The helical face of Cmr5, a protein associated with the type III-B CRISPR/RAMP module of Pseudomonadota, poses a mixed chemical problem. Nonpolar side chains lie close to arginines and amides, so a partner must bury the greasy groups while compensating the polar ones for any water it displaces. The partner here is a nanobody.

Target sequence: MATLEQQRAQDAWNKCAHYTKEHVNLAKGLPALIMNSGLMQVLAFCHEKGGANEKVAEDLRTWLSQRFNSVLKDPGFESMMESLMKTQSADYQAITAEAFAWLRWMRQMAAARVN

Starting nanobody: QVQLQESGGGLVQAGGSLRLSCTASGRTFSTVLMGWFRQAPGKEREFVATVFFSDGSTDYADSVKGRFTISRDNAKNTVYLQMNSLKPEDTAVYYCAAIVESLSNPGERGLYWGQGTQVTVSS

Structure prediction before any mutation:
Amino acid sequence: MATLEQQRAQDAWNKCAHYTKEHVNLAKGLPALIMNSGLMQVLAFCHEKGGANEKVAEDLRTWLSQRFNSVLKDPGFESMMESLMKTQSADYQAITAEAFAWLRWMRQMAAARVN
Amino acid sequence: QVQLQESGGGLVQAGGSLRLSCTASGRTFSTVLMGWFRQAPGKEREFVATVFFSDGSTDYADSVKGRFTISRDNAKNTVYLQMNSLKPEDTAVYYCAAIVESLSNPGERGLYWGQGTQVTVSS
Repeated sequence: MATLEQQRAQDAWNKCAHYTKEHVNLAKGLPALIMNSGLMQVLAFCHEKGGANEKVAEDLRTWLSQRFNSVLKDPGFESMMESLMKTQSADYQAITAEAFAWLRWMRQMAAARVN
Repeated sequence: QVQLQESGGGLVQAGGSLRLSCTASGRTFSTVLMGWFRQAPGKEREFVATVFFSDGSTDYADSVKGRFTISRDNAKNTVYLQMNSLKPEDTAVYYCAAIVESLSNPGERGLYWGQGTQVTVSS
């Protein structure tokens, strides 16, 4: 069985296959935005902006839904936001930590794969 | 529960240097990411710098690139911010933030903030 780190890395590699430099730059900045504004606010911001922002955010939501499928059953934007609003503090913190762990791999994999 | 303690703030003249530190303490945990944010009077809090603890990779706000350096000490769960060539616009309360994981205490995972340390740069 693949370790969690291997699973994060594989997911990031697969999803960044068609990223442009714009996607890479947006993904690079997401950790700081999430730390400063929170996961929910950043997901909402990316959805509102659309384009590359929404693509990267959708990829993150899909991973979180897969990783926490008992709490986050649907990666769609509205469903994810509703689930996060209801999430208990411990789960919300775990989901947030997982987002950062995935984004570390996305930064590395996207930089390696795009140019 | 995890607690963050900042130190190193103070008053310095423009062109001077300061070094901030922040230590994460608590029960058994591992640090994923630490960083610095700042808030000047009447402004929103802004990102300054982050570092991932596993591989040391960093990110900086454009306004501080080339002047500030973030570093970490994994053994001490400590992050440092070396601030050089300070300007009056760097005046702010600087906040440490950390993302942690805990295998022993899942409820202690997530984002934690320090109380902040004042940095004042006089002209």

All structures and binding outcomes are predictions from modeled complexes, and none is measured. Residues are numbered sequentially along each chain, not by an antibody convention.

At the start, binder L33, F37, I99 and L111 surround target M35, and binder R45 hydrogen-bonds to target N36. CDR2 meets target P31, R104, R107 and Q108.

## Design 1: V32D

Binder V32, in CDR1, has no steady contact with the target. Carrying V32D, the nanobody is predicted to outperform the starting design, and the replacement is kept. The aspartate forms a salt bridge with target R104, while binder S54 loses its hydrogen bond to that arginine. The charge pair is probably worth more than the neutral bond given up.

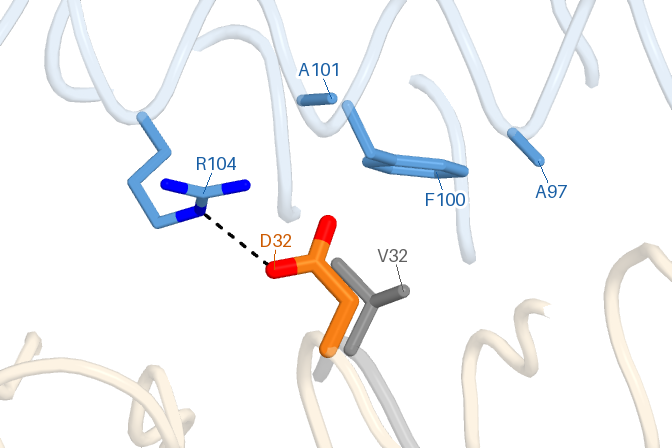
V32D beside target A97, F100, A101 and R104, with the old side chain gray, the new one orange and target residues blue. In every panel, a dashed line is a polar contact in that particular model; some don't hold up in repeat predictions, and the text doesn't count them.

## Design 2: F52M

F52M puts a flexible thioether in place of a CDR2 ring that rests against target P31, R104 and R107. By the model's reckoning, this variant binds far more weakly than the best design so far. No reliable binding geometry emerges, which suggests that hydrophobicity alone cannot replace a flat ring against proline and arginine.

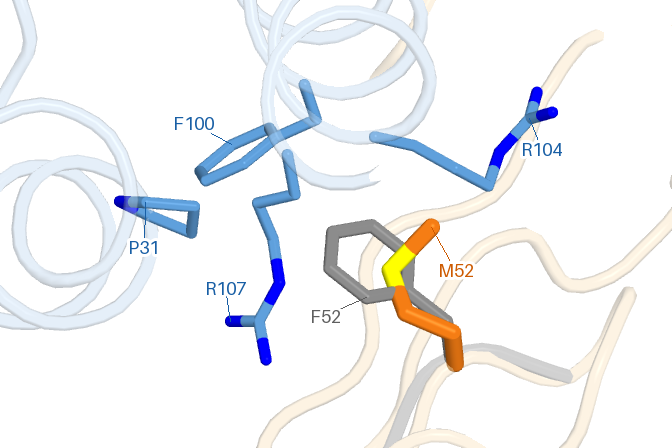
F52M laid onto the earlier pose, with target P31, F100, R104 and R107.

## Design 3: D32F

Binder D32 pairs with target R104. If D32F is introduced, the target is expected to find the nanobody a much looser partner. The complex cannot be modeled with confidence. Loss of the salt bridge and the bulk of the ring may both contribute.

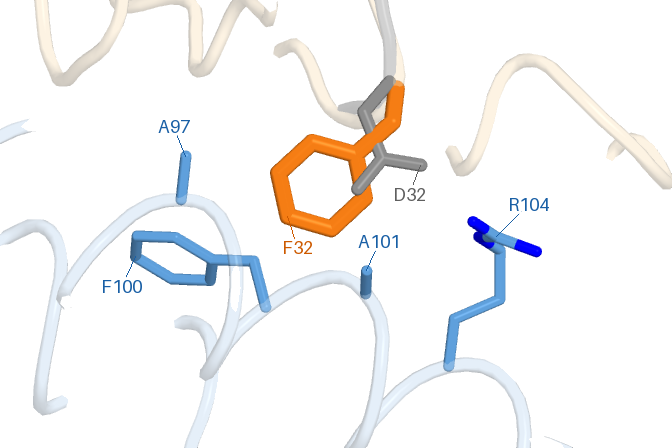
D32F superimposed on the earlier pose, near target A97, F100, A101 and R104.

## Design 4: G110S

G110, in the binder's CDR3, only grazes target Q93 and A97. With G110S in place, predicted binding falls far below that of the best design so far. Serine finds no steady partner, and binder L33 loses its packing against target F100. Glycine may allow a backbone turn or close approach on which that packing depends.

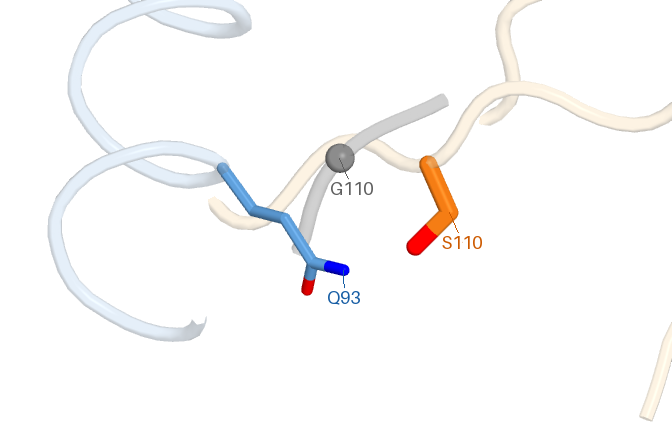
G110S with target Q93.

## Design 5: S102D

S102D adds negative charge at a CDR3 position with no lasting target contact. In the model, it seems to hurt binding. The aspartate makes no steady contact either, so the contacts leave this result unexplained.

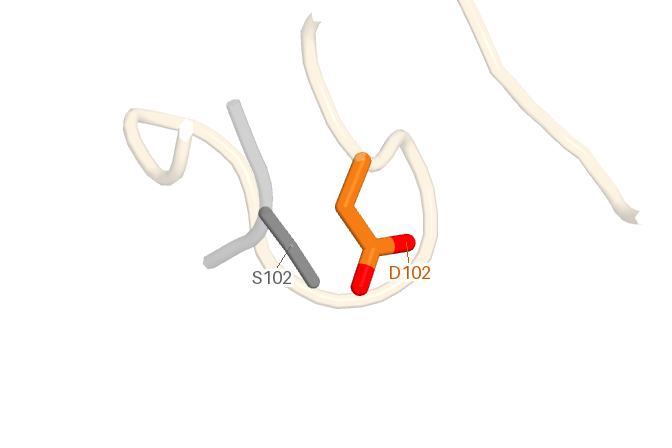
S102D, with no target residue near enough to draw.

## Design 6: F52Q

F52Q substitutes a polar amide for the binder ring lying against target P31, R104 and R107. The resulting nanobody is predicted to underperform the best design so far by a wide margin. Its placement on the target is uncertain. Glutamine can hydrogen-bond, but that apparently does not repay the loss of a broad packing surface.

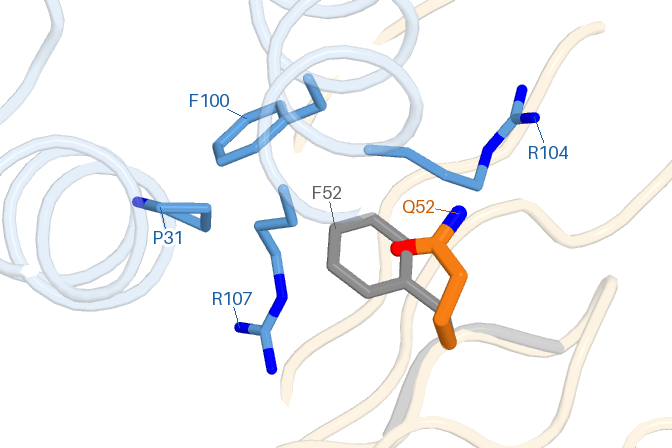
F52Q laid onto the earlier pose, beside target P31, F100, R104 and R107.

## Design 7: R109Y

Binder R109, in CDR3, leans on target A94. The R109Y variant is computed to bind about as well as the best design so far, and it is not adopted. Tyrosine lies against target A101 and R104 and hydrogen-bonds to the latter, and the nanobody shifts. Binder D32 gains a salt bridge to target R107, and the backbone of binder G107 bonds to target R8.

In exchange, binder E101 approaches the like charge of target E5. Binder L33 and F52 lose their packing against target F100 and R104, respectively, and binder D55 loses its hydrogen bond to target Q108. Gains and losses plausibly cancel.

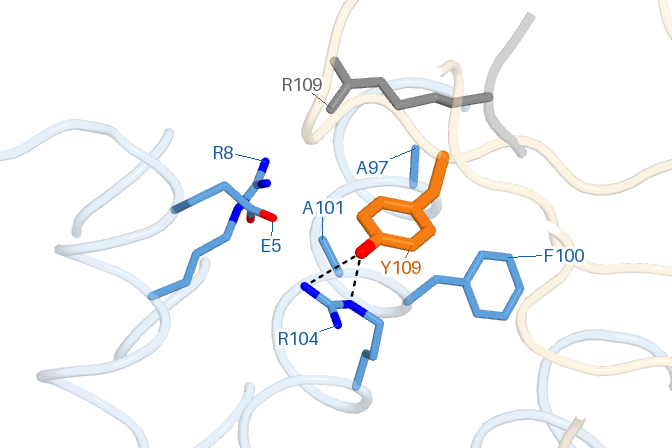
R109Y, with the old binder laid onto the new pose, among target E5, R8, A97, F100, A101 and R104.

## Design 8: F52R

F52R brings positive charge to the spot where the binder's phenyl ring meets target P31, R104 and R107. The modeled result is a far looser partner, with no dependable pose. Repulsion from the two target arginines is plausible, but neutral replacements also fare badly, so the missing ring is the simpler common explanation.

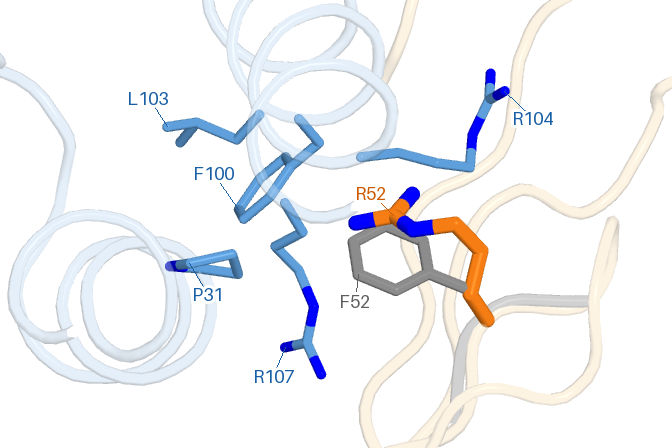
F52R superimposed on the earlier pose, with target P31, F100, L103, R104 and R107.

## Design 9: G35M

Binder G35, in CDR1, makes glancing contact with the target's M35. With G35M, the nanobody is predicted to fall well short of the best design so far. The model cannot settle on a complex. A long side chain here probably takes up room that the target's methionine needs.

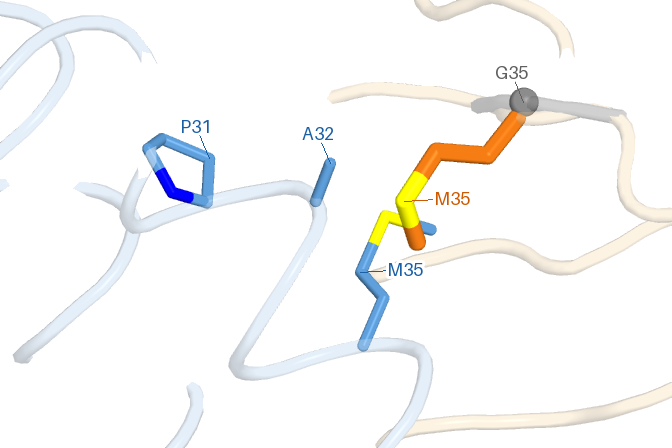
Binder G35M laid onto the earlier pose, against target P31, A32 and M35.

## Design 10: D32K

D32K reverses the charge of the binder residue that bridges to target R104. This appears to hurt predicted binding severely, and no trustworthy pose remains. Lysine would set one cation beside another. Taken with valine and phenylalanine, it points to negative charge as the useful property here.

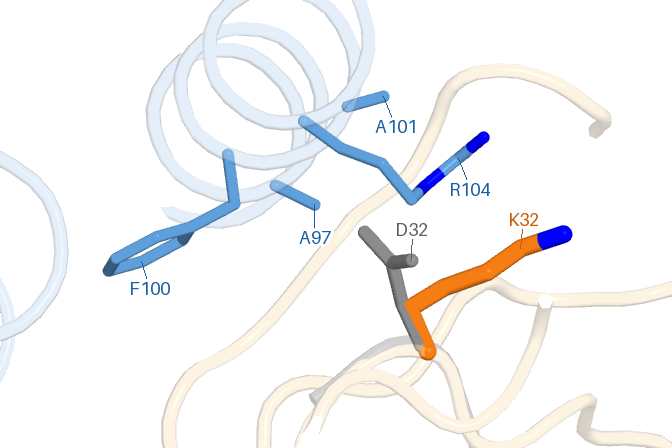
D32K superimposed on the earlier pose, beside target A97, F100, A101 and R104.

## Design 11: L111F

L111, in the binder's CDR3, nestles against target M35. The nanobody carrying L111F greatly underperforms the best design so far in computed binding. It has no well-defined position on the target. Both side chains are nonpolar, so the larger, rigid ring probably fails on shape.

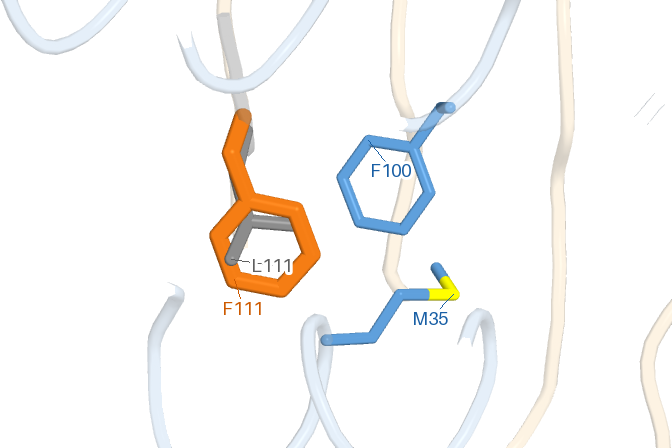
L111F laid onto the earlier pose, with target M35 and F100.

## Design 12: A97G

The binder's A97, at the base of CDR3, just brushes target M35. The model rates the A97G variant about as good a binder as the best design so far, and alanine stays. Glycine keeps the same marginal contact, suggesting that the methyl group contributes little.

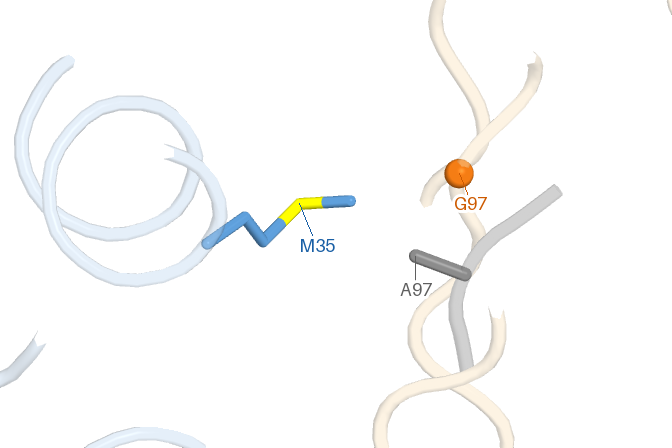
Binder A97G beside target M35.

## Design 13: A97L

A97L enlarges the same binder alanine at the edge of target M35. With this replacement, the target is predicted to hold the nanobody much more loosely. No convincing complex is obtained. Since glycine is tolerated, the position seems to impose an upper limit on size.

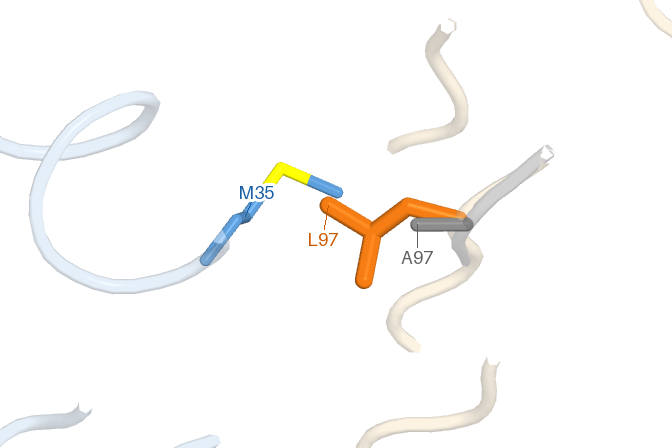
Binder A97L superimposed on the earlier pose, with target M35.

## Design 14: I99V

Binder I99, in CDR3, sits against target M35 and F100. With I99V in place, the nanobody is predicted to outperform the best design so far, and the replacement is carried forward alongside V32D. Valine keeps both contacts with one carbon fewer. It may fit with less crowding, although the unchanged partners do not themselves explain the gain.

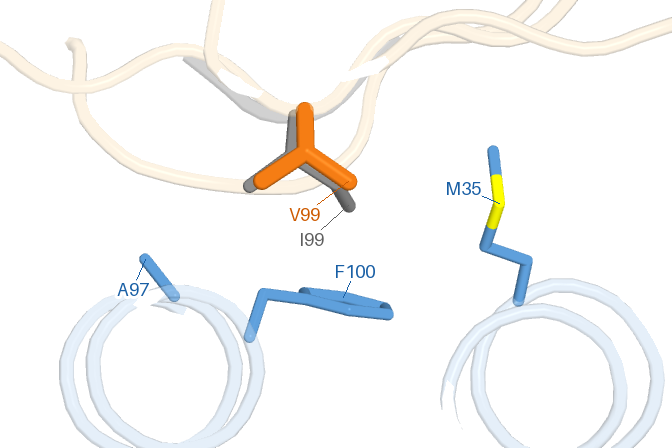
I99V with target M35, A97 and F100.

## Design 15: V100L

V100L lengthens the neighboring CDR3 residue, which lightly touches target A97. It seems to weaken modeled binding relative to the best design so far. Leucine has no steady target contact despite its greater reach. Valine's branching near the backbone may suit this loop better.

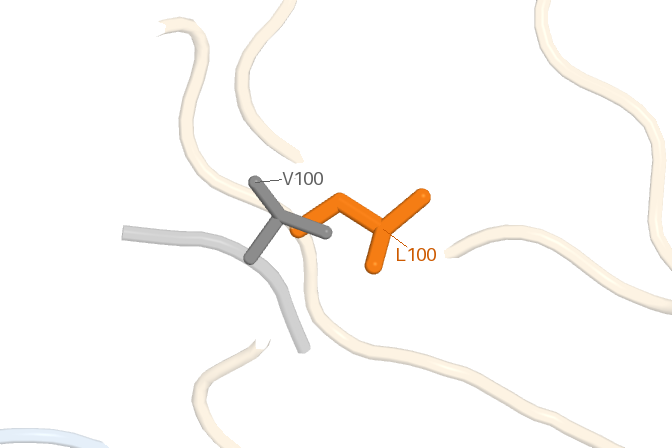
V100L, with no target residue within drawing distance.

## Design 16: S57K

Binder S57, in CDR2, hydrogen-bonds to target R107. By the model's estimate, the S57K variant roughly matches the best design so far, and it is not kept. Lysine only skims that arginine. The hydrogen bond may be worth little, and the flexible side chain may keep its charge in solvent.

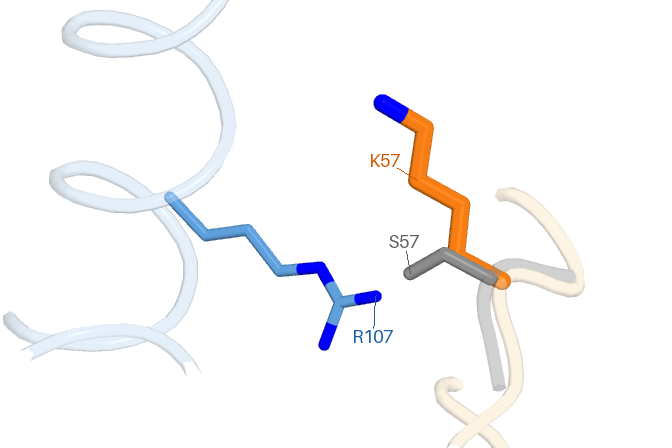
S57K beside target R107.

## What the site asks of a binder

The best design overall carries V32D and I99V. It is predicted to bind far better than the starting nanobody, and its interface is modeled with confidence.

Final sequence: QVQLQESGGGLVQAGGSLRLSCTASGRTFSTDLMGWFRQAPGKEREFVATVFFSDGSTDYADSVKGRFTISRDNAKNTVYLQMNSLKPEDTAVYYCAAVVESLSNPGERGLYWGQGTQVTVSS

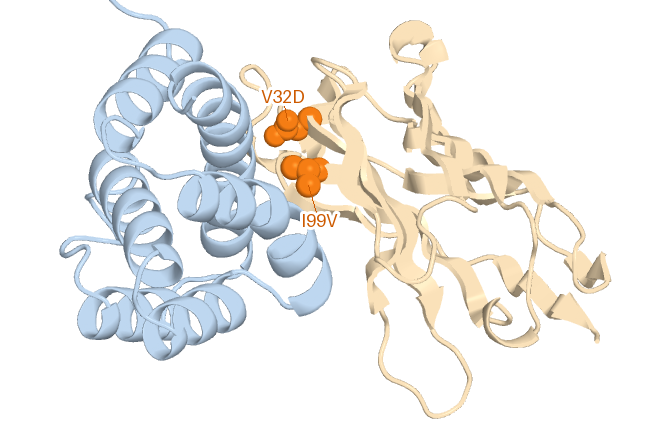
The whole final complex, with the target pale blue, the binder pale orange and the side chains from V32D and I99V as orange spheres.

The predictions favor a closely fitted nonpolar pocket for target M35, built from binder L33, F37, V99 and L111, with L33 and V99 also covering target F100. In the binder, valine is preferred to isoleucine at 99 and leucine to phenylalanine at 111. Small residues suit the pocket's margins, with glycine at 35 and alanine or glycine at 97.

Beside target R104, the predictions favor a carboxylate at binder position 32 and an aromatic ring at 52. Polar contacts extend the interface, although no replacement tests the following ones: binder R45 with target N36, binder D55 with target Q108, the backbone of binder T58 with target R107, and binder E101 with target R8. Binder R109 ends up in mixed surroundings, paired with target E98 but close to target R8 and R67. Like binder S57, it tolerates the one replacement tried.

On these predictions, the binder changes to avoid are added bulk around the target's methionine, loss of the ring at 52, and an aromatic or positive side chain at 32. Binder V100, S102 and G110 are also best retained, since replacing each lowers predicted binding even though they make little or no contact with the target.